The target is Integrase DNA-binding domain-containing protein, from unclassified Nitrosomonas.

Target sequence: MAREVKKLKAVQINSLPPGTHSNGGNLLLRVRESGSRSWVFRYKQNGRPIELGLGSTDDRTLAEARETANDMRRAIFHGQSPKEVLRIEKPSKTFSEYARECIRP

Starting minibinder sequence: DVIEMDVDFDEKEYDEDIYYVLFEEIYKLADKVDLEVEETRFNFEKGDNLYFALRAIDEKTGKRKVFRVRFDKKERKLYMERADESVFNQ

Co-folded model of the target and the binder:
């Protein structure tokens, strides 16, 4: 339980340079050269590395991203897929949510 | 249609974490072609190639697209091409 899970500060989110910045707790902030800033959840399944996009920092605050990551870690602890958190979670409008509504068969 | 991108990284810093370096590079490639990454995962290594699955939303159309991404270790290049969902089961 000595693992640090709150390395990022809210004041840093809009100023960190391009690259990947760990918060701990499987949560990353990825900043691209274009200036895009995205939350990422990184984990392994059966030894295979996986990254799940959690949306833009414009759509989800640091606090919200941490909450989602915490729920995802809890899901993994109970033997469940962290993707289930995204299926039942309803954040403020995101590009992914819009796209899913538009792709209905 | 294959989309390609050169990859540059510091071997010492990412020696055991090459998959995570490549995830970052995949995000760069996606950004260049207006894709919002939904999920990416490492699949397997075959010869000098590392294979990944990518699911993303095309920001221009809002439609979900699936890709196979291949990293050629010799060329240090990523190659991304359309694929079906089955790549996530490999």
């Amino acid at each position: 339980m000595a693992r640090e899970v709150k390395k990022l500060k809210a004041v840093q989110i809009n100023s960190l340079p391009p690259g990947t910045h760990s918060n701990g707790g499987n949560l990353l902030l990825r900043v691209r050269e274009s200036g895009s800033r995205s939350w990422v959840f990184r984990y392994k399944q059966n030894g295979r590395p996986i990254e799940l996009g959690l949306g833009s920092t414009d759509d989800r605050t640091l606090a919200e991203a941490r909450e989602t990551a915490n729920d995802m870690r809890r899901a993994i602890f109970h033997g469940q897929s962290p993707k289930e958190v995204l299926r039942i979670e309803k954040p403020s409008k995101t590009f992914s949510e819009y796209a899913r509504e538009c792709i209905r068969p | 249609d294959v989309i390609e991108m050169d990859v540059d990284f510091d071997e010492k810093e990412y020696d055991e974490d090459i998959y995570y370096v490549l995830f970052e590079e995949i995000y760069k490639l996606a950004d260049k072609v207006d894709l919002e990454v939904e999920e990416t995962r490492f699949n397997f290594e075959k010869g000098d190639n590392l294979y990944f699955a990518l699911r993303a939303i095309d920001e221009k159309t809002g439609k979900r697209k699936v890709f196979r991404v291949r990293f050629d270790k010799k060329e240090r290049k990523l190659y991304m091409e359309r694929a079906d969902e089955s790549v996530f089961n490999q």

All structures and outcomes here are computed rather than measured.

## Step 1: E38D/E39N

On binder strand 2, Glu38 pairs backbones with target Gly53, while Glu39 touches target Leu52 and forms a salt bridge with Lys83. What is expected of E38D/E39N?

Result: Predicted binding is greatly impaired, so the starting design stays. Asp38 keeps the pairing and Asn39 still touches Leu52, but the salt bridge disappears, probably the main cost.

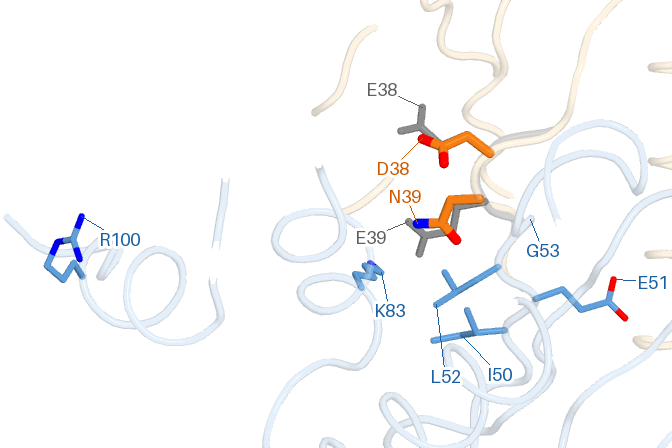
E38D/E39N near target Leu52, Gly53 and Lys83, with old side chains gray, new ones orange and target residues blue. Only one of the repeated predictions is pictured each time, with dashes for its possible hydrogen bonds; the description keeps to bonds found in a majority of the models.

## Step 2: F23K/I57M

Phe23, on binder helix 1, rests against target Pro49, Ile50 and Glu51; Ile57, on strand 3, has no stable target contact. Does the binder attach better after F23K/I57M?

Result: No, it is predicted to attach far less well, and both mutations are dropped. No reliable pose emerges, though a charged lysine plausibly suits the ring's nonpolar seat poorly.

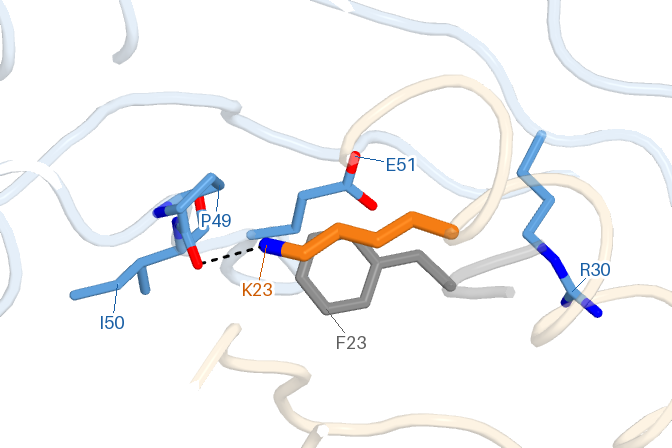
F23K with target Pro49, Ile50 and Glu51.

## Step 3: F42D/Q90R

Binder Phe42, on strand 2, lies against target Pro49 and pairs backbones with it. The binder's terminal Gln90 makes a backbone hydrogen bond to target Arg48. Does F42D/Q90R retain, exceed or fall short of the starting design's binding?

Result: It falls short in the prediction and is set aside. Asp42 gains a salt bridge with Arg48 but loses Pro49, and Arg90 disengages. The new charge pair apparently cannot repay those losses.

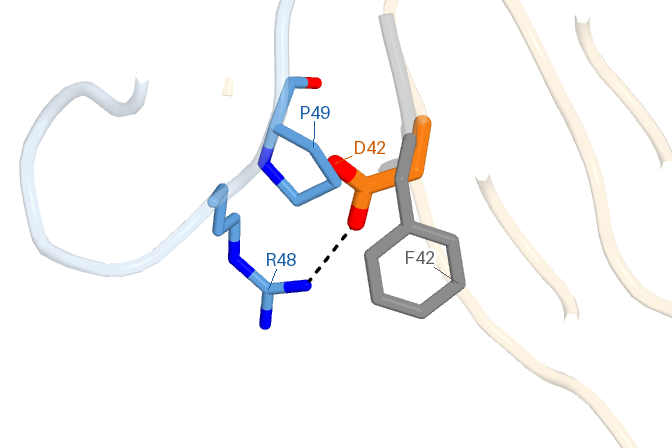
F42D with target Arg48 and Pro49.

## Step 4: Y19P/T40V

Binder Tyr19, on helix 1, touches target Pro49, and Thr40, on strand 2, pairs backbones with target Glu51. Does Y19P/T40V make the binder less sticky?

Result: No, it is predicted to be stickier and becomes the best design so far. Both contacts persist, while binder Tyr27 trades contact with target Val40 for a hydrogen bond to Glu51. Valine may steady the pairing strand, but either mutation could be responsible.

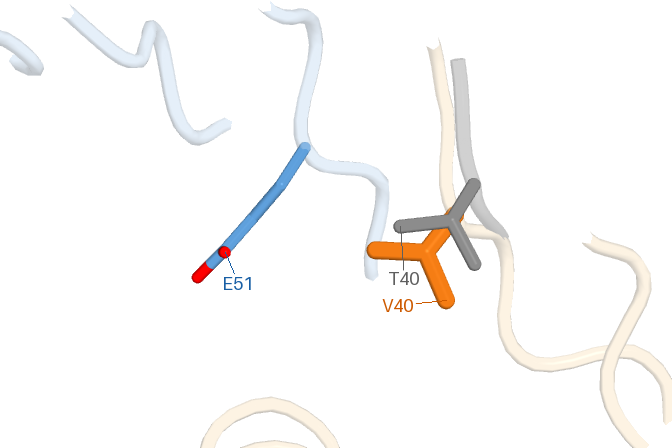
T40V with target Glu51.

## Step 5: R41Q/F42Y

On strand 2, binder Arg41 touches target Ile50 and sits near the target's likewise positive Lys83. Binder Phe42 holds target Pro49. How does R41Q/F42Y alter the interaction?

Result: The modelled interaction is enhanced, and both mutations carry forward. Gln41 and Tyr42 preserve the packing and backbone pairing. Relief of repulsion with Lys83 is a likely reason, though tyrosine may also contribute.

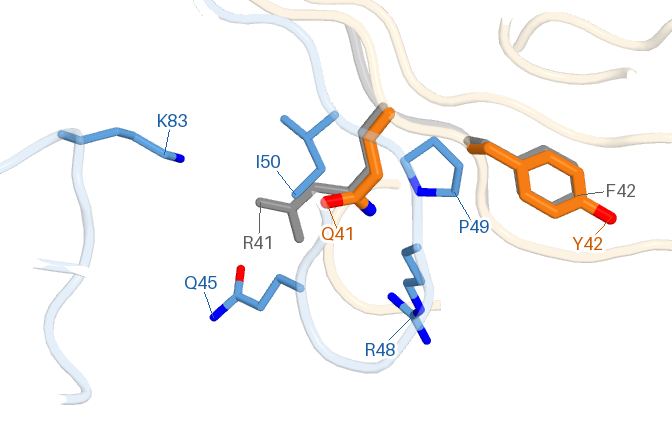
R41Q/F42Y with target Pro49, Ile50 and Lys83.

## Step 6: F23Y/E38W

Binder Phe23 covers target Pro49, Ile50 and Glu51, and binder Glu38 pairs with target Gly53. How is F23Y/E38W expected to compare with the best design so far?

Result: Predicted binding is impaired, and neither mutation is kept. Trp38 retains the pairing and lies against target Gly53, Gly55 and Phe95. Tyr23 hydrogen-bonds to the Pro49 backbone but stops packing against Pro49 and Ile50, which may outweigh the added contacts.

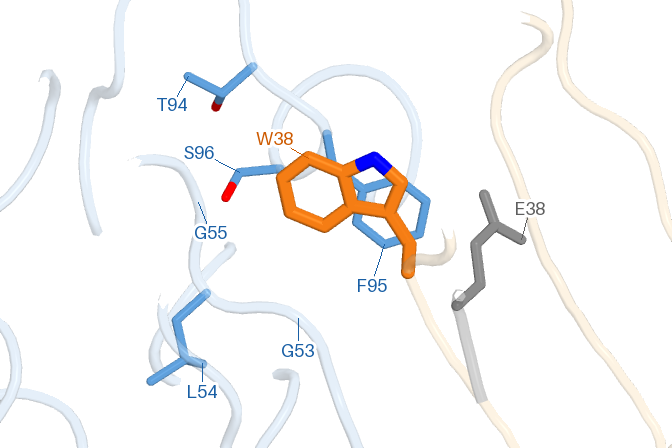
E38W with target Gly53, Gly55 and Phe95.

## Step 7: D31E/Y42R

Binder Asp31, on helix 1, forms salt bridges with target Arg30 and Arg32, while binder Tyr42 holds target Pro49. Does the binder attach better after D31E/Y42R?

Result: No, it is expected to attach less well, so the pair is dropped. Glu31 keeps Arg32 and hydrogen-bonds to target Ser34 and Ser36 but leaves Arg30, and binder Tyr27 loses its bond to target Glu51. Arg42 keeps the Pro49 contacts, though its charge may be unwelcome on this basic surface.

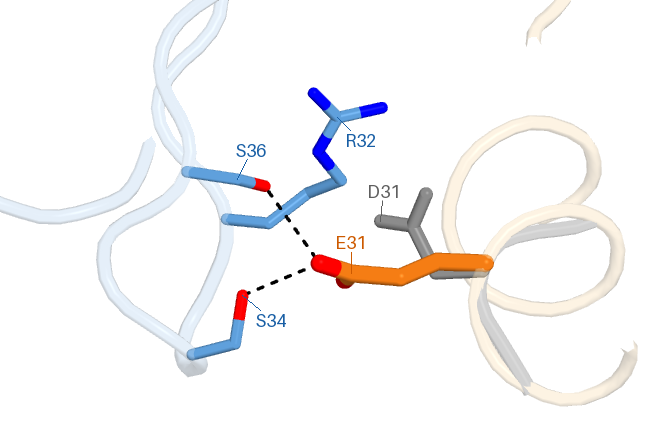
D31E with target Arg32, Ser34 and Ser36, the old binder laid onto the new pose.

## Step 8: F23Y/E59Q

Binder Phe23 sits on target Pro49 through Glu51, and Glu59, in a binder loop, forms a salt bridge with target Arg32. Does F23Y/E59Q retain, exceed or fall short of the binding of the best design so far?

Result: Computed binding falls far short, and the variant is discarded. Tyr23 bonds to the Pro49 backbone but leaves Ile50, Gln59 loses its bridge, and binder Asp31 loses target Arg30. Disturbed packing and weaker charge pairing probably both matter.

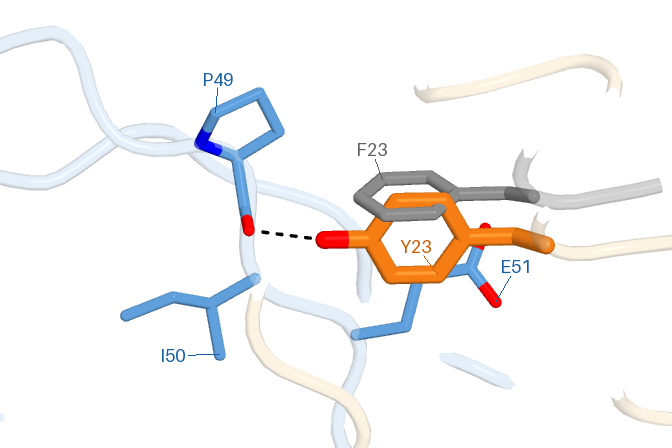
F23Y with target Pro49, Ile50 and Glu51.

## Step 9: Y20F/R55H

Binder Tyr20, on helix 1, touches target Arg42 and Pro49. Binder Arg55, on strand 3, lies near the like charge of target Lys83. Does Y20F/R55H make the binder less sticky?

Result: No, it is predicted to be about equally sticky, and the pair is not adopted. Phe20 keeps its contacts and adds target Lys44, suggesting the hydroxyl is dispensable. His55 removes the like-charge encounter without evident benefit.

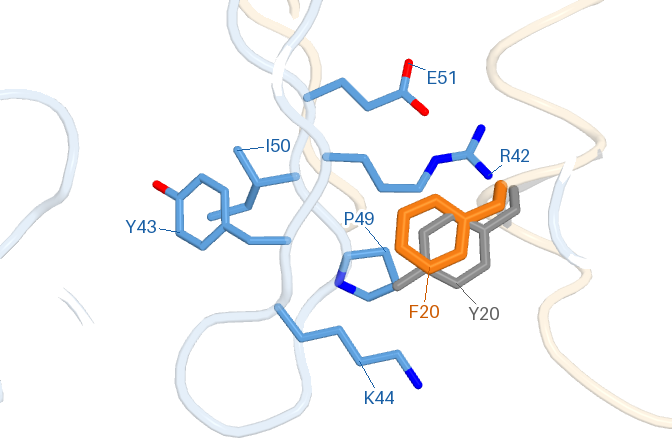
Y20F with target Arg42, Lys44 and Pro49, the old binder laid onto the new pose.

## Step 10: E24D/Y27V

On binder helix 1, Glu24 hydrogen-bonds to target Thr20, while Tyr27 touches target Arg30 and bonds to Glu51. How does E24D/Y27V alter the interaction?

Result: The predicted interaction is enhanced, making this the best design so far. Asp24 keeps Thr20 and gains salt bridges with target Arg30 and Arg42, while Val27 keeps only Arg30. The new bridges may outweigh Asp24's nearness to negative Glu51 and binder Asp31's loss of Arg30, though neither mutation is tested alone.

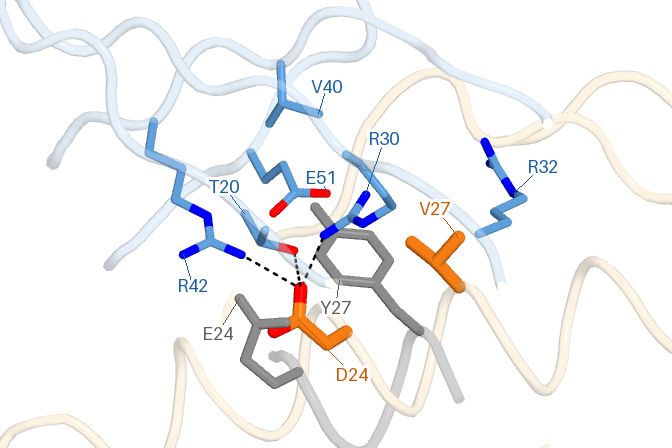
E24D/Y27V with target Thr20, Arg30, Arg42 and Glu51.

## Step 11: D31I/Q90S

Binder Asp31 lies against target Arg32 in a salt bridge, and binder Gln90 makes a backbone bond to target Arg48. What is expected of D31I/Q90S?

Result: Modelled binding is greatly impaired, and the pair is rejected. Ser90 preserves the backbone bond. Ile31 still touches Arg32 but cannot complement its charge, the likelier cause.

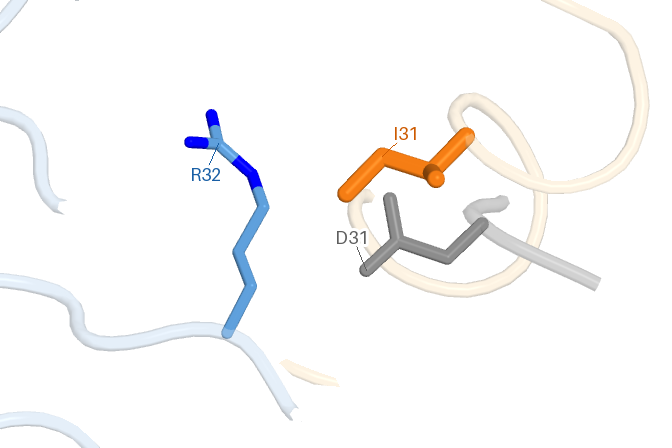
D31I with target Arg32.

## Step 12: V40I/R55K

Binder Val40 pairs backbones with target Glu51, and binder Arg55 sits near target Lys83. Does the binder attach better after V40I/R55K?

Result: No, it is predicted to attach about as before, so neither mutation is kept. Ile40 maintains the pairing, Lys55 makes no lasting contact, and binder Glu39 slips off target Ile50. Both swaps conserve side-chain character, which may explain the similar outcome.

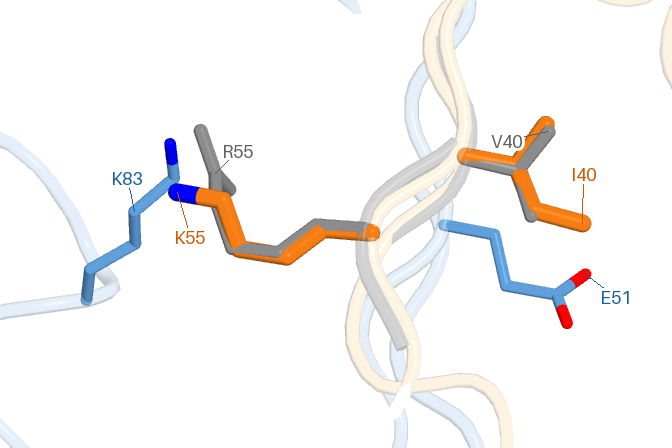
V40I/R55K with target Glu51 and Lys83.

## Step 13: D24H/D31E

Binder Asp24 bonds to target Thr20 and bridges to Arg30 and Arg42, while binder Asp31 bridges to target Arg32. Does D24H/D31E retain, exceed or fall short of the binding of the best design so far?

Result: It is expected to fall short and is dropped. His24 touches target Gly19 and hydrogen-bonds to Thr20 and Arg30; Glu31 touches Arg32 and bonds to target Ser34. Neither forms a salt bridge, and the hydrogen bonds seem an inadequate substitute.

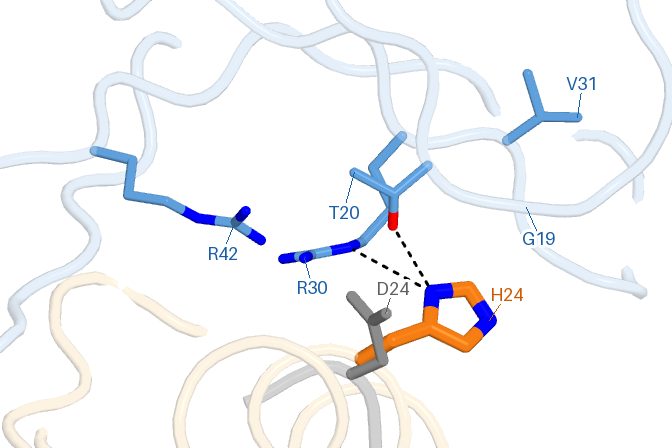
D24H with target Gly19, Thr20, Arg30 and Arg42.

## Step 14: D34G/E59K

In the best design so far, loop residues Asp34 and Glu59 make no consistent target contact. Does D34G/E59K make the binder less sticky?

Result: No, computed stickiness is about equal, and the design stays unchanged. Gly34 and Lys59 also remain off the interface, probably why even a charge reversal is tolerated.

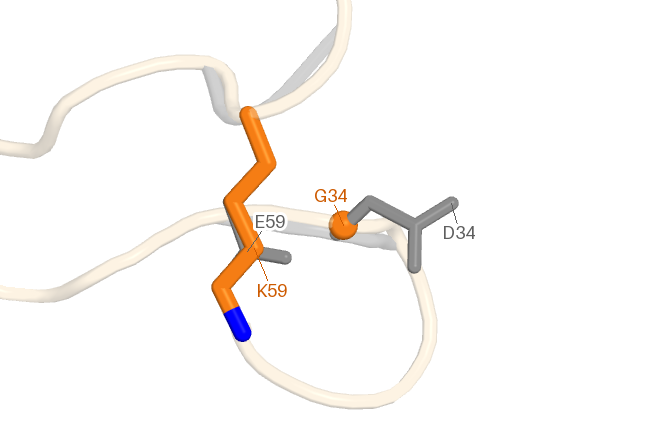
D34G/E59K, with no target residue close enough to draw.

## Step 15: F23Y/E39W

Binder Phe23 covers target Pro49 through Glu51. Binder Glu39 touches target Ile50, Leu52 and Lys83, forming a salt bridge with the lysine. How does F23Y/E39W alter the interaction?

Result: The predicted interaction is greatly diminished, and the variant is discarded. It cannot be placed reliably, so its contacts are unknown. Replacing the acid beside Lys83 while adding a hydroxyl at position 23 may upset both sites.

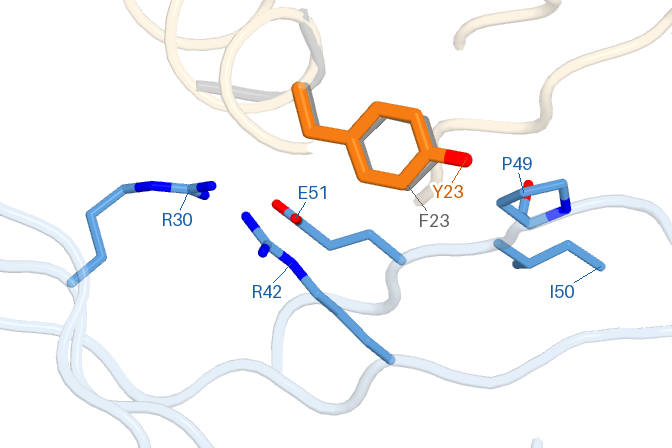
F23Y with target Pro49, Ile50 and Glu51, the variant laid onto the earlier design's pose.

## Step 16: E39Y/N43E

On binder strand 2, Glu39 bridges to target Lys83 beside Ile50 and Leu52, while Asn43 only grazes target Arg48. What is expected of E39Y/N43E?

Result: Predicted binding is greatly impaired, so both mutations are dropped. Tyr39 touches Ile50 and Lys83 but loses Leu52 and the salt bridge. Glu43 gains a bridge to Arg48, which apparently cannot compensate.

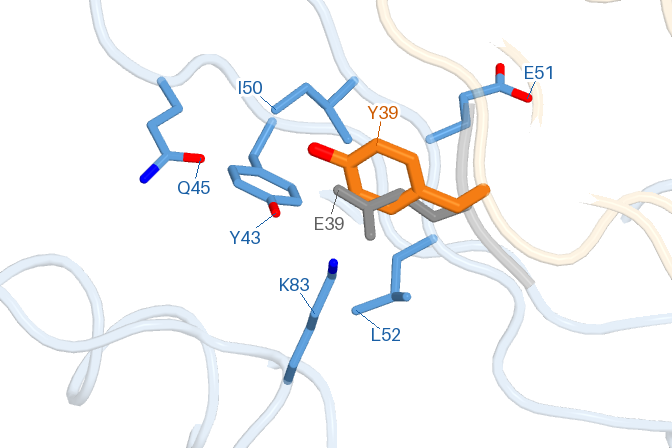
E39Y with target Ile50, Leu52 and Lys83.

## Step 17: F23Y/Q41S

Binder Phe23 and Gln41 both touch target Ile50, with Phe23 also covering Pro49 and Glu51. Does the binder attach better after F23Y/Q41S?

Result: No, it is modelled to attach far less well and is not kept. The pose shifts: Tyr23 bonds to the Pro49 backbone and leaves Ile50, while Ser41 merely brushes the target. Reduced packing around Ile50 is a plausible cause.

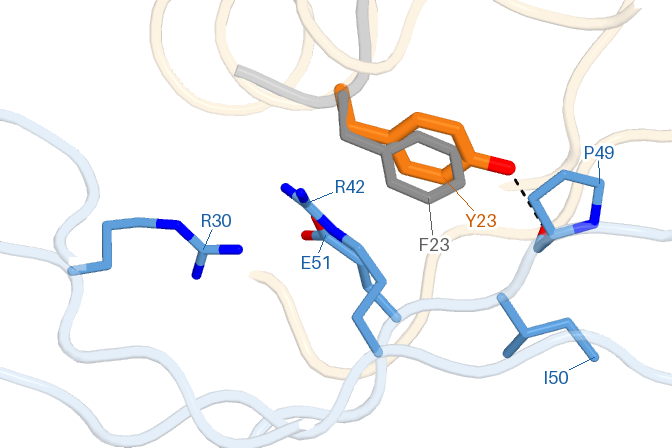
F23Y with target Arg30, Arg42, Pro49, Ile50 and Glu51.

## The overall best design

The best design comes from step 10 and carries Y19P/E24D/Y27V/T40V/R41Q/F42Y. It is predicted to bind far better than the start, with a confidently modelled interface.

Final sequence: DVIEMDVDFDEKEYDEDIPYVLFDEIVKLADKVDLEVEEVQYNFEKGDNLYFALRAIDEKTGKRKVFRVRFDKKERKLYMERADESVFNQ

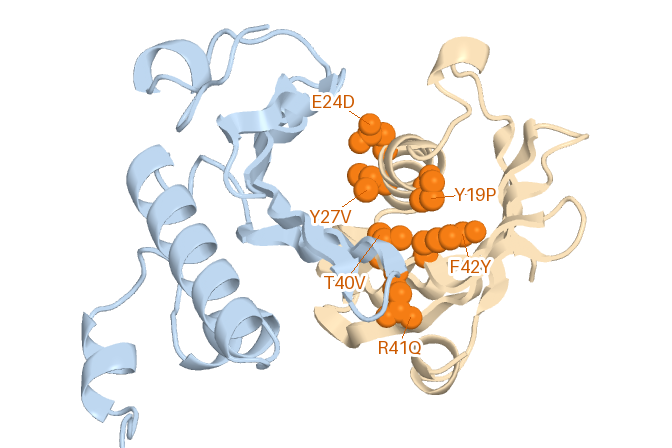
The whole final complex, target pale blue and binder pale orange, with side chains that differ from the start as orange spheres.

## What does this target want from a binder?

The predictions favor a strand whose positions 38, 40 and 42 pair backbones with target Gly53, Glu51 and Pro49. Valine or isoleucine suits binder position 40, neutral glutamine suits 41, and aromatic rings at 20 and 42 suit target Pro49. They also favor binder Phe23 over target Pro49 through Glu51, and binder acids facing the target's positive residues: Asp24 at Arg30 and Arg42, Asp31 at Arg32, and Glu39 at Lys83.

Because mutations come in pairs, individual preferences remain inferences. Still, the predictions argue against tyrosine or lysine at binder position 23, a charged residue at 42, and giving up those acids, or even lengthening Asp31 to glutamate.